# Building a nanobody against a Bacteroidota endonuclease

The target is an endonuclease from Bacteroidota, and the sequence shown may be one domain of it: MSHYVYIIQSLIDFSFYKGYSADPVKRLKQHNEGDCHYSSTKTPWKLVYVELCNSKPEALKREKALKKYSHAQIENLIASSKNIIRKFISN

The binder is a nanobody, numbered here straight along its chain rather than by an antibody scheme, and it starts as: EVQLVESGGGLVQAGGSLGLSCSASGLSISSETMGWYRQAPGKQREFVARITTSGKTHYADTVKGRFTISRDNAKNTVYLQMNSLKPEDTAVYYCSSVGLLGEVYWGQGTLVTVSS

Predicted structure:
């Protein structure tokens, strides 16, 4: 079972949401269908970052850390080699 | 090429009704979450309504009970029926589509002006 932290960006206000999932693509769909209360008014969302973690505890710790990152730190992270988003989305 | 084209915008008096439509080409809306958004001058684009592939609908609090979103997958078209219009509803209305992988397309918008 894979453990991912992910970041999505609102296309309305460009804010970031940080989360944990075994399936970031399915989780994105749930956000965009309005199934998540806090995110439903900020749809649509775009997946911008995925990072593989070795375990669920590691992923939860990483998620908590990412929630403290500034907007600029998140932009740098998105551009970094840690981002494996290309494995989840293509052209 | 994917295109979303809104139509039906115009000038209407407060209390009136207006129906918008959004025709899609280059994709099938049957696998898309479709939505309507609006942007008034000097304001951020805001959510109005959404309809999922299964037909589940969601509305902004400011339009609940007055606006209805619907889809016709056979015509590749999504609609927004706007009733009991208020001057605060004046905006450019945009159609959107959201695919499985988060692919988002926007229309060019149609202007709705509600006069008092």
């Amino acid at each position: 079972m894979s453990h991912y932290v992910y970041i999505i960006q609102s296309l309305i206000d460009f804010s970031f949401y940080k989360g944990y999932s075994a399936d970031p693509v399915k989780r994105l769909k749930q956000h965009n269908e309005g199934d998540c209360h806090y995110s439903s008014t900020k749809t649509p969302w775009k997946l911008v970052y995925v990072e593989l973690c070795n375990s669920k505890p590691e992923a939860l710790k990483r998620e908590k850390a990412l929630k403290k990152y500034s907007h600029a730190q998140i932009e740098n992270l998105i551009a970094s080699s840690k981002n494996i988003i290309r494995k989840f989305i293509s052209n | 090429e994917v295109q979303l084209v809104e139509s039906g915008g115009g000038l209407v008096q407060a209390g009136g009704s207006l129906g918008l439509s959004c025709s899609a080409s280059g994709l099938s809306i049957s696998s898309e979450t479709m939505g309507w958004y609006r942007q008034a001058p000097g304001k951020q684009r805001e959510f109005v309504a959404r309809i999922t592939t299964s037909g589940k609908t969601h509305y902004a609090d400011t339009v609940k009970g007055r606006f209805t979103i619907s889809r016709d997958n056979a015509k590749n078209t999504v609609y927004l029926q706007m009733n009991s219009l208020k001057p605060e509803d004046t905006a450019v209305y945009y159609c959107s589509s959201v695919g499985l992988l988060g692919e988002v397309y926007w229309g060019q918008g149609t202007l709705v002006t509600v006069s008092s």

Every structure and every outcome below is computed, not measured, so read each binding effect as a prediction.

## CDR1 and CDR3 beside the target's helix

What happens if Thr33 in CDR1 becomes a large aromatic, through T33F? The threonine only brushes the target's Asn32 and Glu33, near the end of a helix. The mutation is predicted to be damaging, and the starting design remains the incumbent. The model settles on no trustworthy pose for the variant, so there are no new contacts to read. A plausible reason is that a bulky, nonpolar ring suits a polar and acidic neighborhood poorly.

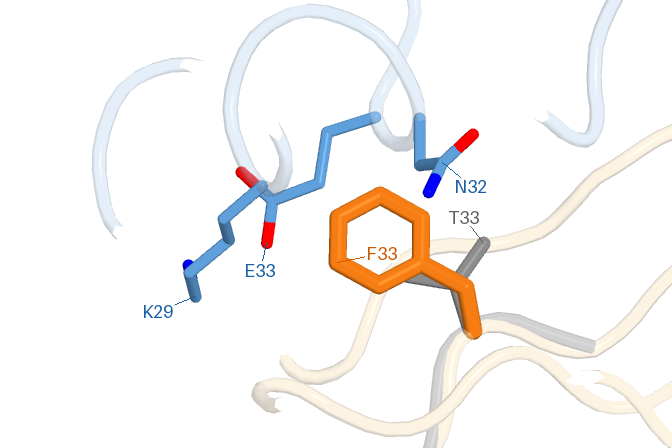
T33F laid onto the earlier design's pose, with the old side chain gray, the new one orange and the target's Lys29, Asn32 and Glu33 blue. Only one of the repeated predictions is pictured each time, with dashes for its possible hydrogen bonds; the description keeps to bonds found in a majority of the models.

Can CDR3 take more bulk, with G102A and V104F together? Gly102 lightly touches the target's Leu28, Asn32 and Trp45, while Val104 sits against Leu11 and Pro44. Predicted affinity falls, and the incumbent stays. Again the modelled pose is too uncertain to interpret. Phenylalanine is much larger than valine and may crowd its neighbors, but the pair can't be separated, so neither mutation takes the blame alone.

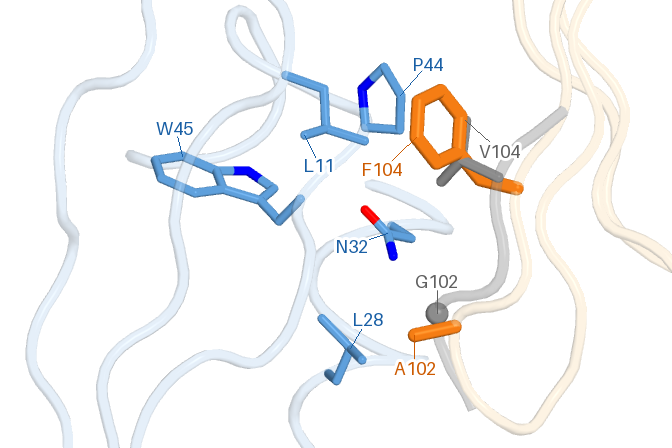
V104F and G102A, with the target's Leu11, Leu28, Asn32, Pro44 and Trp45.

## Arg50 in CDR2 and the far side of CDR3

How much depends on the charge at position 50? This round combines R50Q with T52Y, both in CDR2. Arg50 lies against the target's Glu33 and Thr43, and its side chain hydrogen-bonds to Thr43 and to the backbone of Ser40. Thr52 also rests on Glu33. Together the mutations are expected to reduce affinity greatly, so the incumbent is kept. No reliable pose emerges. Glutamine lacks arginine's positive charge, which may matter beside an acidic residue, though the larger Tyr52 could contribute too.

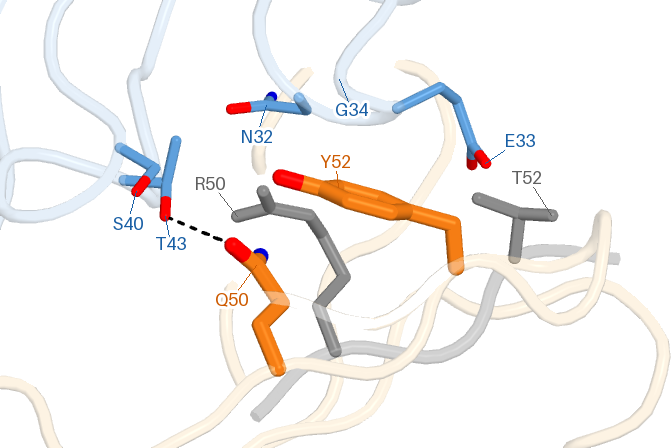
R50Q and T52Y, with the target's Asn32, Glu33, Gly34, Ser40 and Thr43.

Could a charged side chain replace a greasy one at position 101 of CDR3? In L101R, the outgoing leucine makes glancing contact with the target's Val25, Leu28, Phe88 and Ile89. The mutation is predicted to be tolerated, with essentially no change, and the incumbent carries on. Arg101 gains a hydrogen bond to the backbone of Phe88. That polar contact may roughly offset the loss of leucine's nonpolar ones.

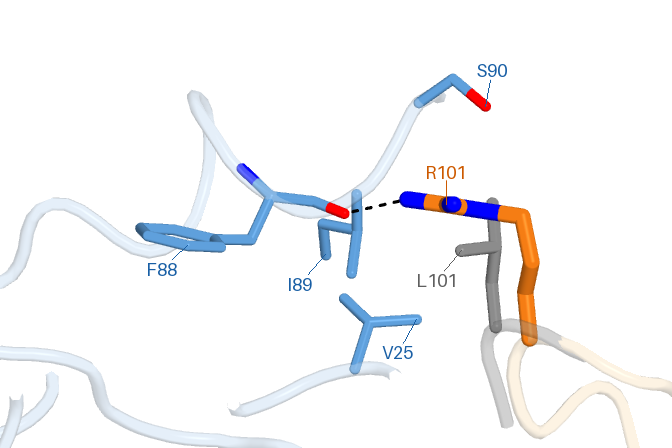
L101R, with the target's Val25, Phe88, Ile89 and Ser90.

What does a spread of four mutations do: S28T in CDR1, H58Y in CDR2, and V98I with L101F in CDR3? Ser28 makes no lasting contact with the target. His58 skims Glu33 and Gly34, Val98 sits against Asn32 and Pro44, and Leu101 makes its glancing contacts around Val25 and Ile89. Predicted binding is weaker, and the incumbent holds. Without a dependable pose, nothing shows which of the four is responsible.

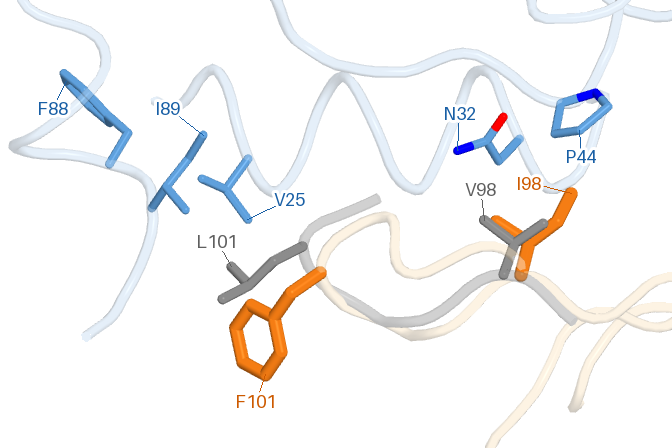
L101F and V98I, with the target's Val25, Asn32, Pro44, Phe88 and Ile89.

What if the charge at position 50 is reversed, with R50E, while L100W enlarges a CDR3 side chain? Arg50 makes the Glu33, Ser40 and Thr43 contacts already described, and Leu100 rests on the target's Lys29. The pair is predicted to be severely damaging, and the incumbent is unchanged. The model offers no pose worth trusting. Glu50 would put a negative charge near the target's own Glu33, and like charges repel. That is a likely contributor, but Trp100 came along with it.

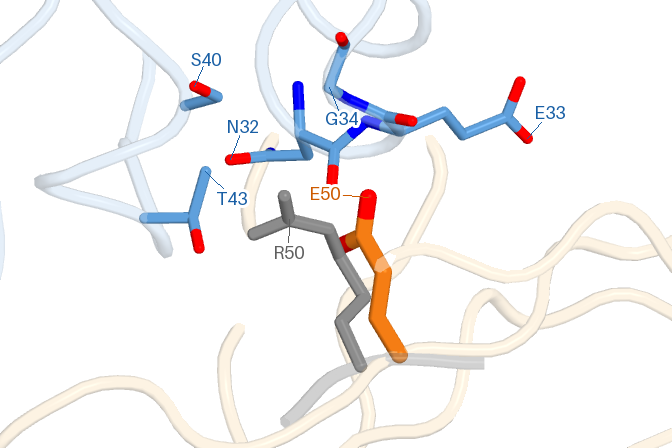
R50E, with the target's Asn32, Glu33, Gly34, Ser40 and Thr43.

## CDR2 near Glu33, CDR3 near Lys29

Is there something to gain at position 53, where CDR2 makes no steady contact with the target? T53H supplies a larger side chain. Predicted affinity stays about level, and the incumbent remains in place. His53 now grazes Glu33, a contact probably too slight to matter much.

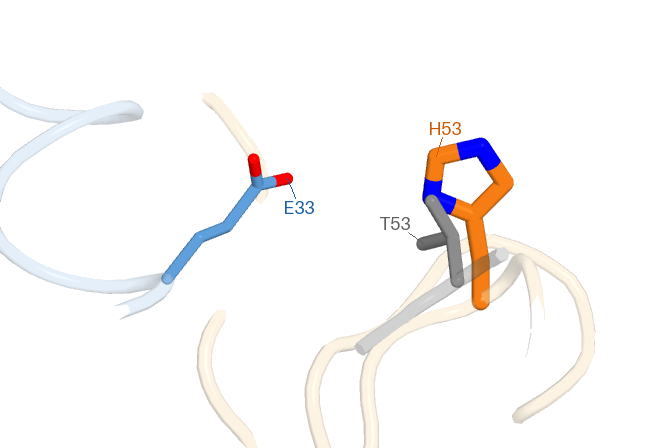
T53H, with the target's Glu33.

Does position 50 accept a small polar residue? This round joins R50N to L100W. Arg50 still has its contacts with Glu33, Ser40 and Thr43, and Leu100 still lies on Lys29. The combination is predicted to be neutral, so the incumbent stays. Asn50 makes a hydrogen bond to the backbone of Asn32, and Trp100 keeps the contact with Lys29. The new hydrogen bond may make up for part of what arginine gave, although the two mutations could also be offsetting each other.

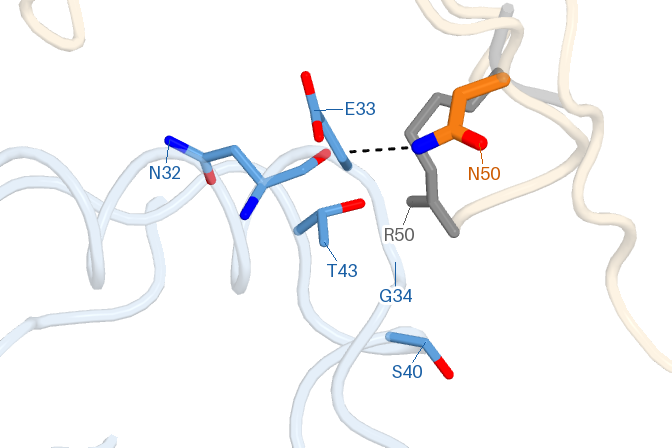
R50N, with the target's Asn32, Glu33, Gly34, Ser40 and Thr43.

And if position 100 gets smaller instead? L100V trims the side chain that rests on Lys29. The change is expected neither to help nor to hurt, and the incumbent continues. Val100 keeps the same contact, which fits a swap between two nonpolar residues of similar size.

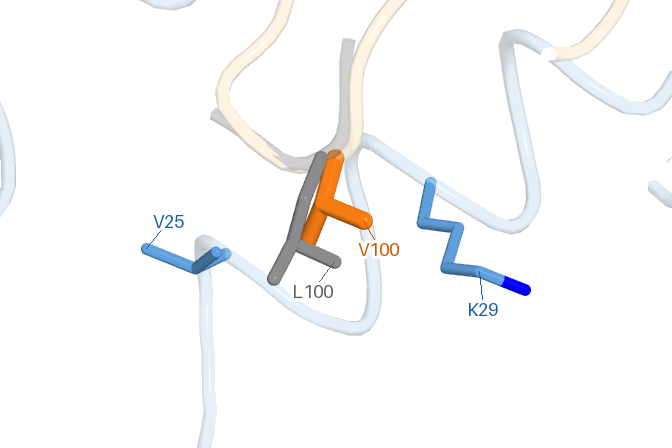
L100V, with the target's Val25 and Lys29.

Does the shape of a nonpolar side chain matter at position 101? L101I replaces the leucine that skims Val25, Leu28, Phe88 and Ile89. Predicted binding is about as strong as before, and the incumbent is retained. Ile101 settles more firmly against Val25 and Ile89, yet no gain is predicted. The two residues are equally greasy and nearly the same size, so a small effect is unsurprising.

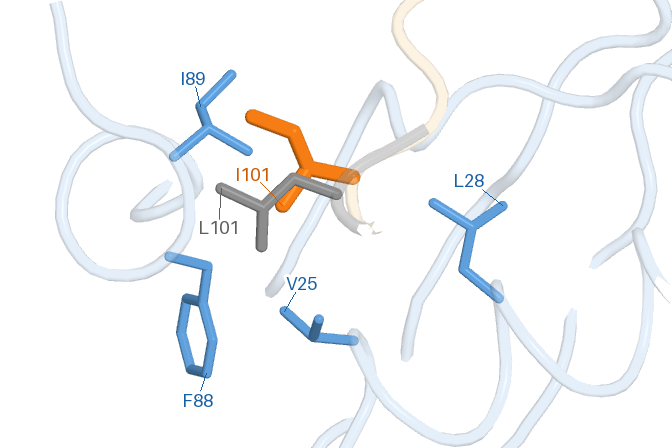
L101I, with the target's Val25, Leu28, Phe88 and Ile89.

What about a heavier rewrite of CDR2, with T52P, T53S and H58L, plus L101F in CDR3? Thr52 lies on Glu33, Thr53 has no steady partner, His58 brushes Glu33 and Gly34, and Leu101 has its light nonpolar contacts. This set is expected to hurt badly, and the incumbent survives it. The pose is again unreadable. Proline is rigid and could disturb the loop, but with four changes at once that is only one possibility.

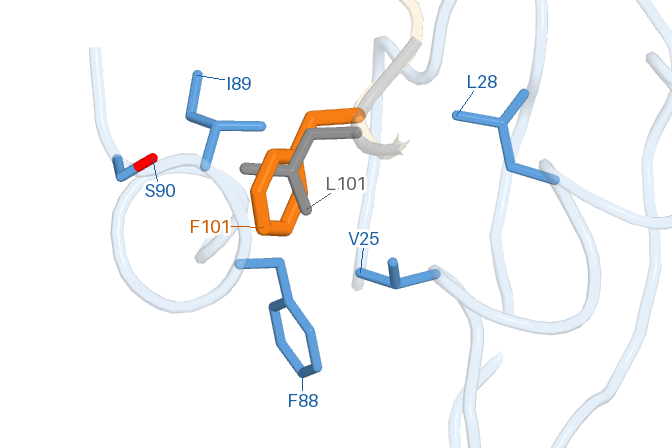
L101F, with the target's Val25, Leu28, Phe88, Ile89 and Ser90.

## Positions 52, 50, 58 and 101

What does Thr52 contribute by being polar? T52V tests it alone, replacing a side chain that sits against Glu33 with a nonpolar one of nearly the same size. The mutation is predicted to be advantageous, and the T52V design becomes the incumbent. Val52 rests on Glu33 just as threonine did, so the contacts don't explain the gain.

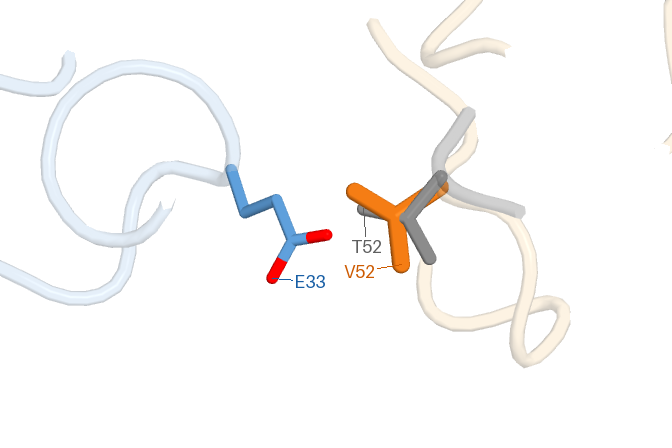
T52V, with the target's Glu33.

With Val52 in place, can position 50 manage with a short, uncharged side chain? R50T removes the arginine that touches Glu33 and Thr43 and hydrogen-bonds to Thr43 and the backbone of Ser40. It is predicted to be damaging, and the Val52 design stays the incumbent. Thr50 has no steady contact with the target. Having neither the reach nor the charge of arginine, it probably can't replace those interactions.

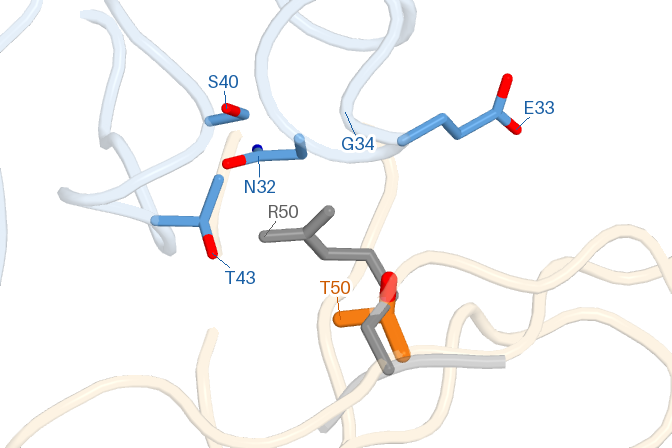
R50T, with the target's Asn32, Glu33, Gly34, Ser40 and Thr43.

How do the edges of CDR2 and CDR3 respond to H58N and L101R together? In this incumbent His58 sits against Gly34, and Leu101 lightly touches Val25, Leu28, Ile89 and Asn91. Predicted affinity rises, and both mutations are carried forward. Asn58 skims Glu33 and Gly34, while Arg101 skims Val25, Leu28, Ile89 and Ser90. These contacts are too light to account for the gain. L101R alone was neutral in the starting design, but that doesn't settle how the credit divides here.

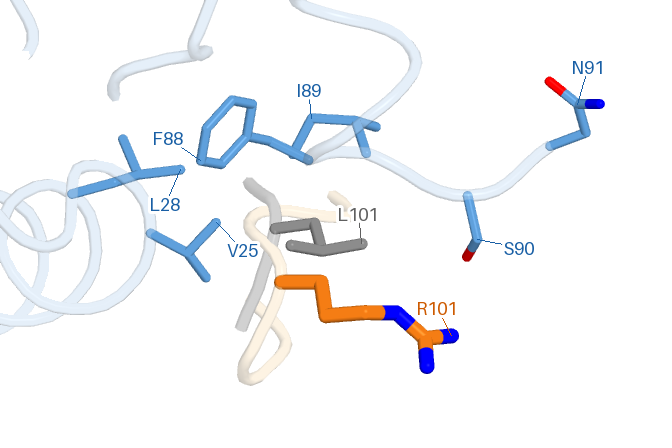
L101R, with the target's Val25, Leu28, Phe88, Ile89, Ser90 and Asn91.

## CDR1 and CDR3 around the helix and the C-terminal end

Would a nonpolar side chain without a ring fit at position 33? T33L replaces the threonine that brushes Asn32 and Glu33. Predicted binding is far weaker, and the incumbent is kept. Leu33 actually presses more closely on both residues. More contact is evidently not enough: a greasy side chain against a polar and an acidic residue is probably a poor chemical match.

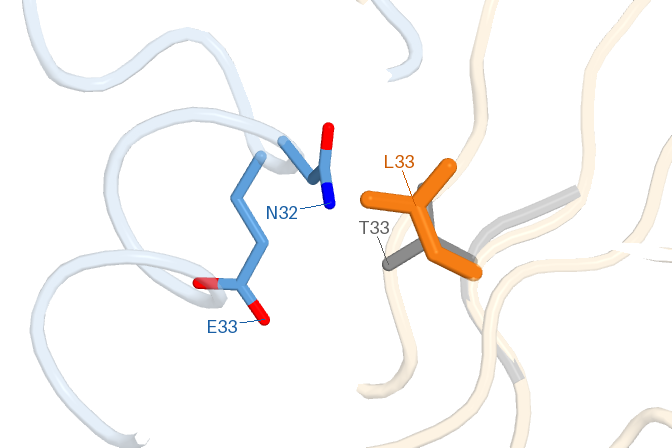
T33L, with the target's Asn32 and Glu33.

What if T33F returns, now alongside R101S? Thr33 has its light contacts with Asn32 and Glu33, and Arg101 skims the residues from Val25 to Ser90. The pair is predicted to be highly damaging, and the incumbent stands. No firm pose is available. Phe33 was harmful alone in the starting design, so it is a likely contributor, but the share due to the short, uncharged Ser101 is unknown.

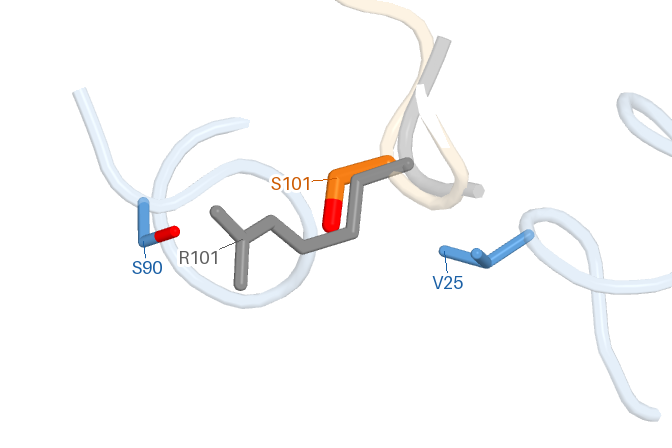
R101S, with the target's Val25 and Ser90.

Can four changes in CDR1 and CDR3 work together: S28T, E32Y, V98I and L100V? Neither Ser28 nor Glu32 has a steady target contact. Val98 rests on Asn32 and Pro44, and Leu100 on Lys29. The set is expected to enhance affinity, and all four enter the incumbent. Ile98 and Val100 keep their predecessors' contacts, Thr28 and Tyr32 still have none, and the binder's Arg45 loses its contact with Ile12. The contacts therefore leave the gain unexplained, and no single mutation earns the credit.

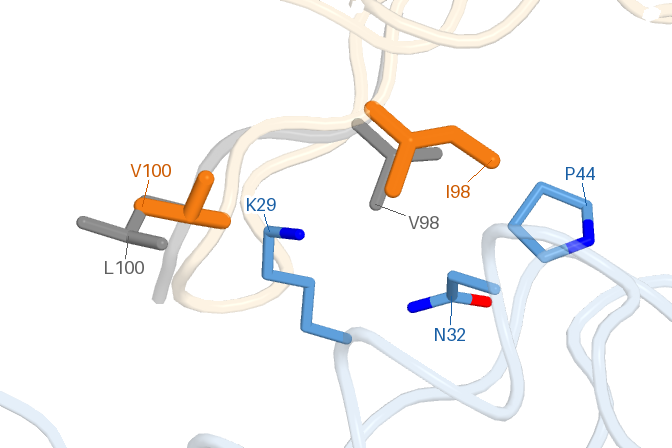
V98I and L100V, with the target's Lys29, Asn32 and Pro44.

What follows from reversing the charge at position 101 and adding one next door, through R101E and G102K? Arg101 now lies against Val25 and hydrogen-bonds to the backbone of Phe88, while Gly102 brushes Leu28, Asn32 and Trp45. Predicted affinity falls steeply, and the incumbent is unchanged. Glu101 only grazes Ser90, Lys102 leans on Ile89, and Val100 loses its contact with Lys29. The lost contacts plausibly explain much of the drop, though not which mutation matters more.

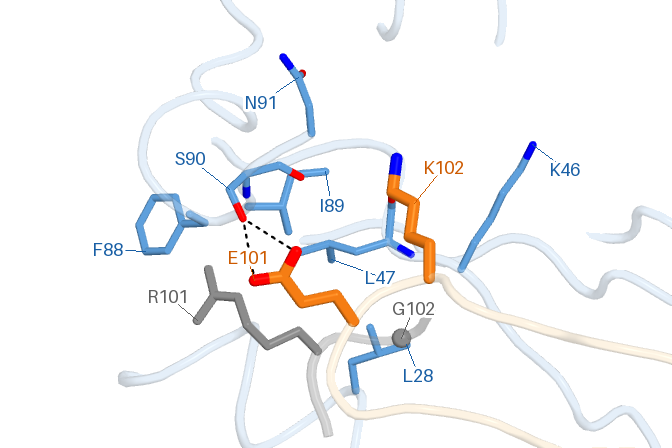
R101E and G102K, with the target's Leu28, Lys46, Leu47, Phe88, Ile89, Ser90 and Asn91.

The overall best is therefore the design that took in S28T, E32Y, V98I and L100V on top of T52V, H58N and L101R. Its predicted binding is far stronger than the starting design's, and its modelled interface is confident: EVQLVESGGGLVQAGGSLGLSCSASGLTISSYTMGWYRQAPGKQREFVARIVTSGKTNYADTVKGRFTISRDNAKNTVYLQMNSLKPEDTAVYYCSSIGVRGEVYWGQGTLVTVSS

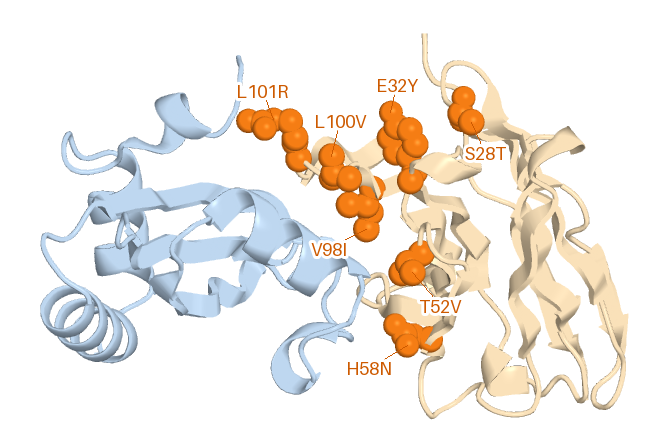
The whole final complex, with the target pale blue, the binder pale orange and the side chains that differ from the start shown as orange spheres.

## What this target wants from a binder

The predictions favor a polar, positively charged anchor in CDR2. Arg50 reaches Glu33, Thr43 and the backbone of Ser40, and threonine there is damaging. Asparagine is tolerated alongside Trp100, so arginine is favored rather than strictly required. An acid at position 50 looks risky beside Glu33, although it was tried only with another mutation. Nearby, Lys56 forms a salt bridge with Asp35, worth keeping though never tested.

Position 52 favors a compact nonpolar residue: valine is the one gain here that belongs to a single mutation. Position 33 favors small, polar threonine, since both phenylalanine and leucine hurt when tried alone.

In CDR3, modest nonpolar side chains suit positions 98, 100 and 104, where they meet Asn32 and Pro44, Lys29, and Leu11 and Pro44 respectively. Position 101 is more forgiving, accepting leucine, isoleucine or arginine. Phenylalanine, serine and glutamate there appear only in losing combinations, which makes them suspects rather than proven faults.

Framework residues complete the interface, chiefly Tyr37 against Ile12, Thr43 and Pro44. They were never varied, so the safest course is to leave them alone.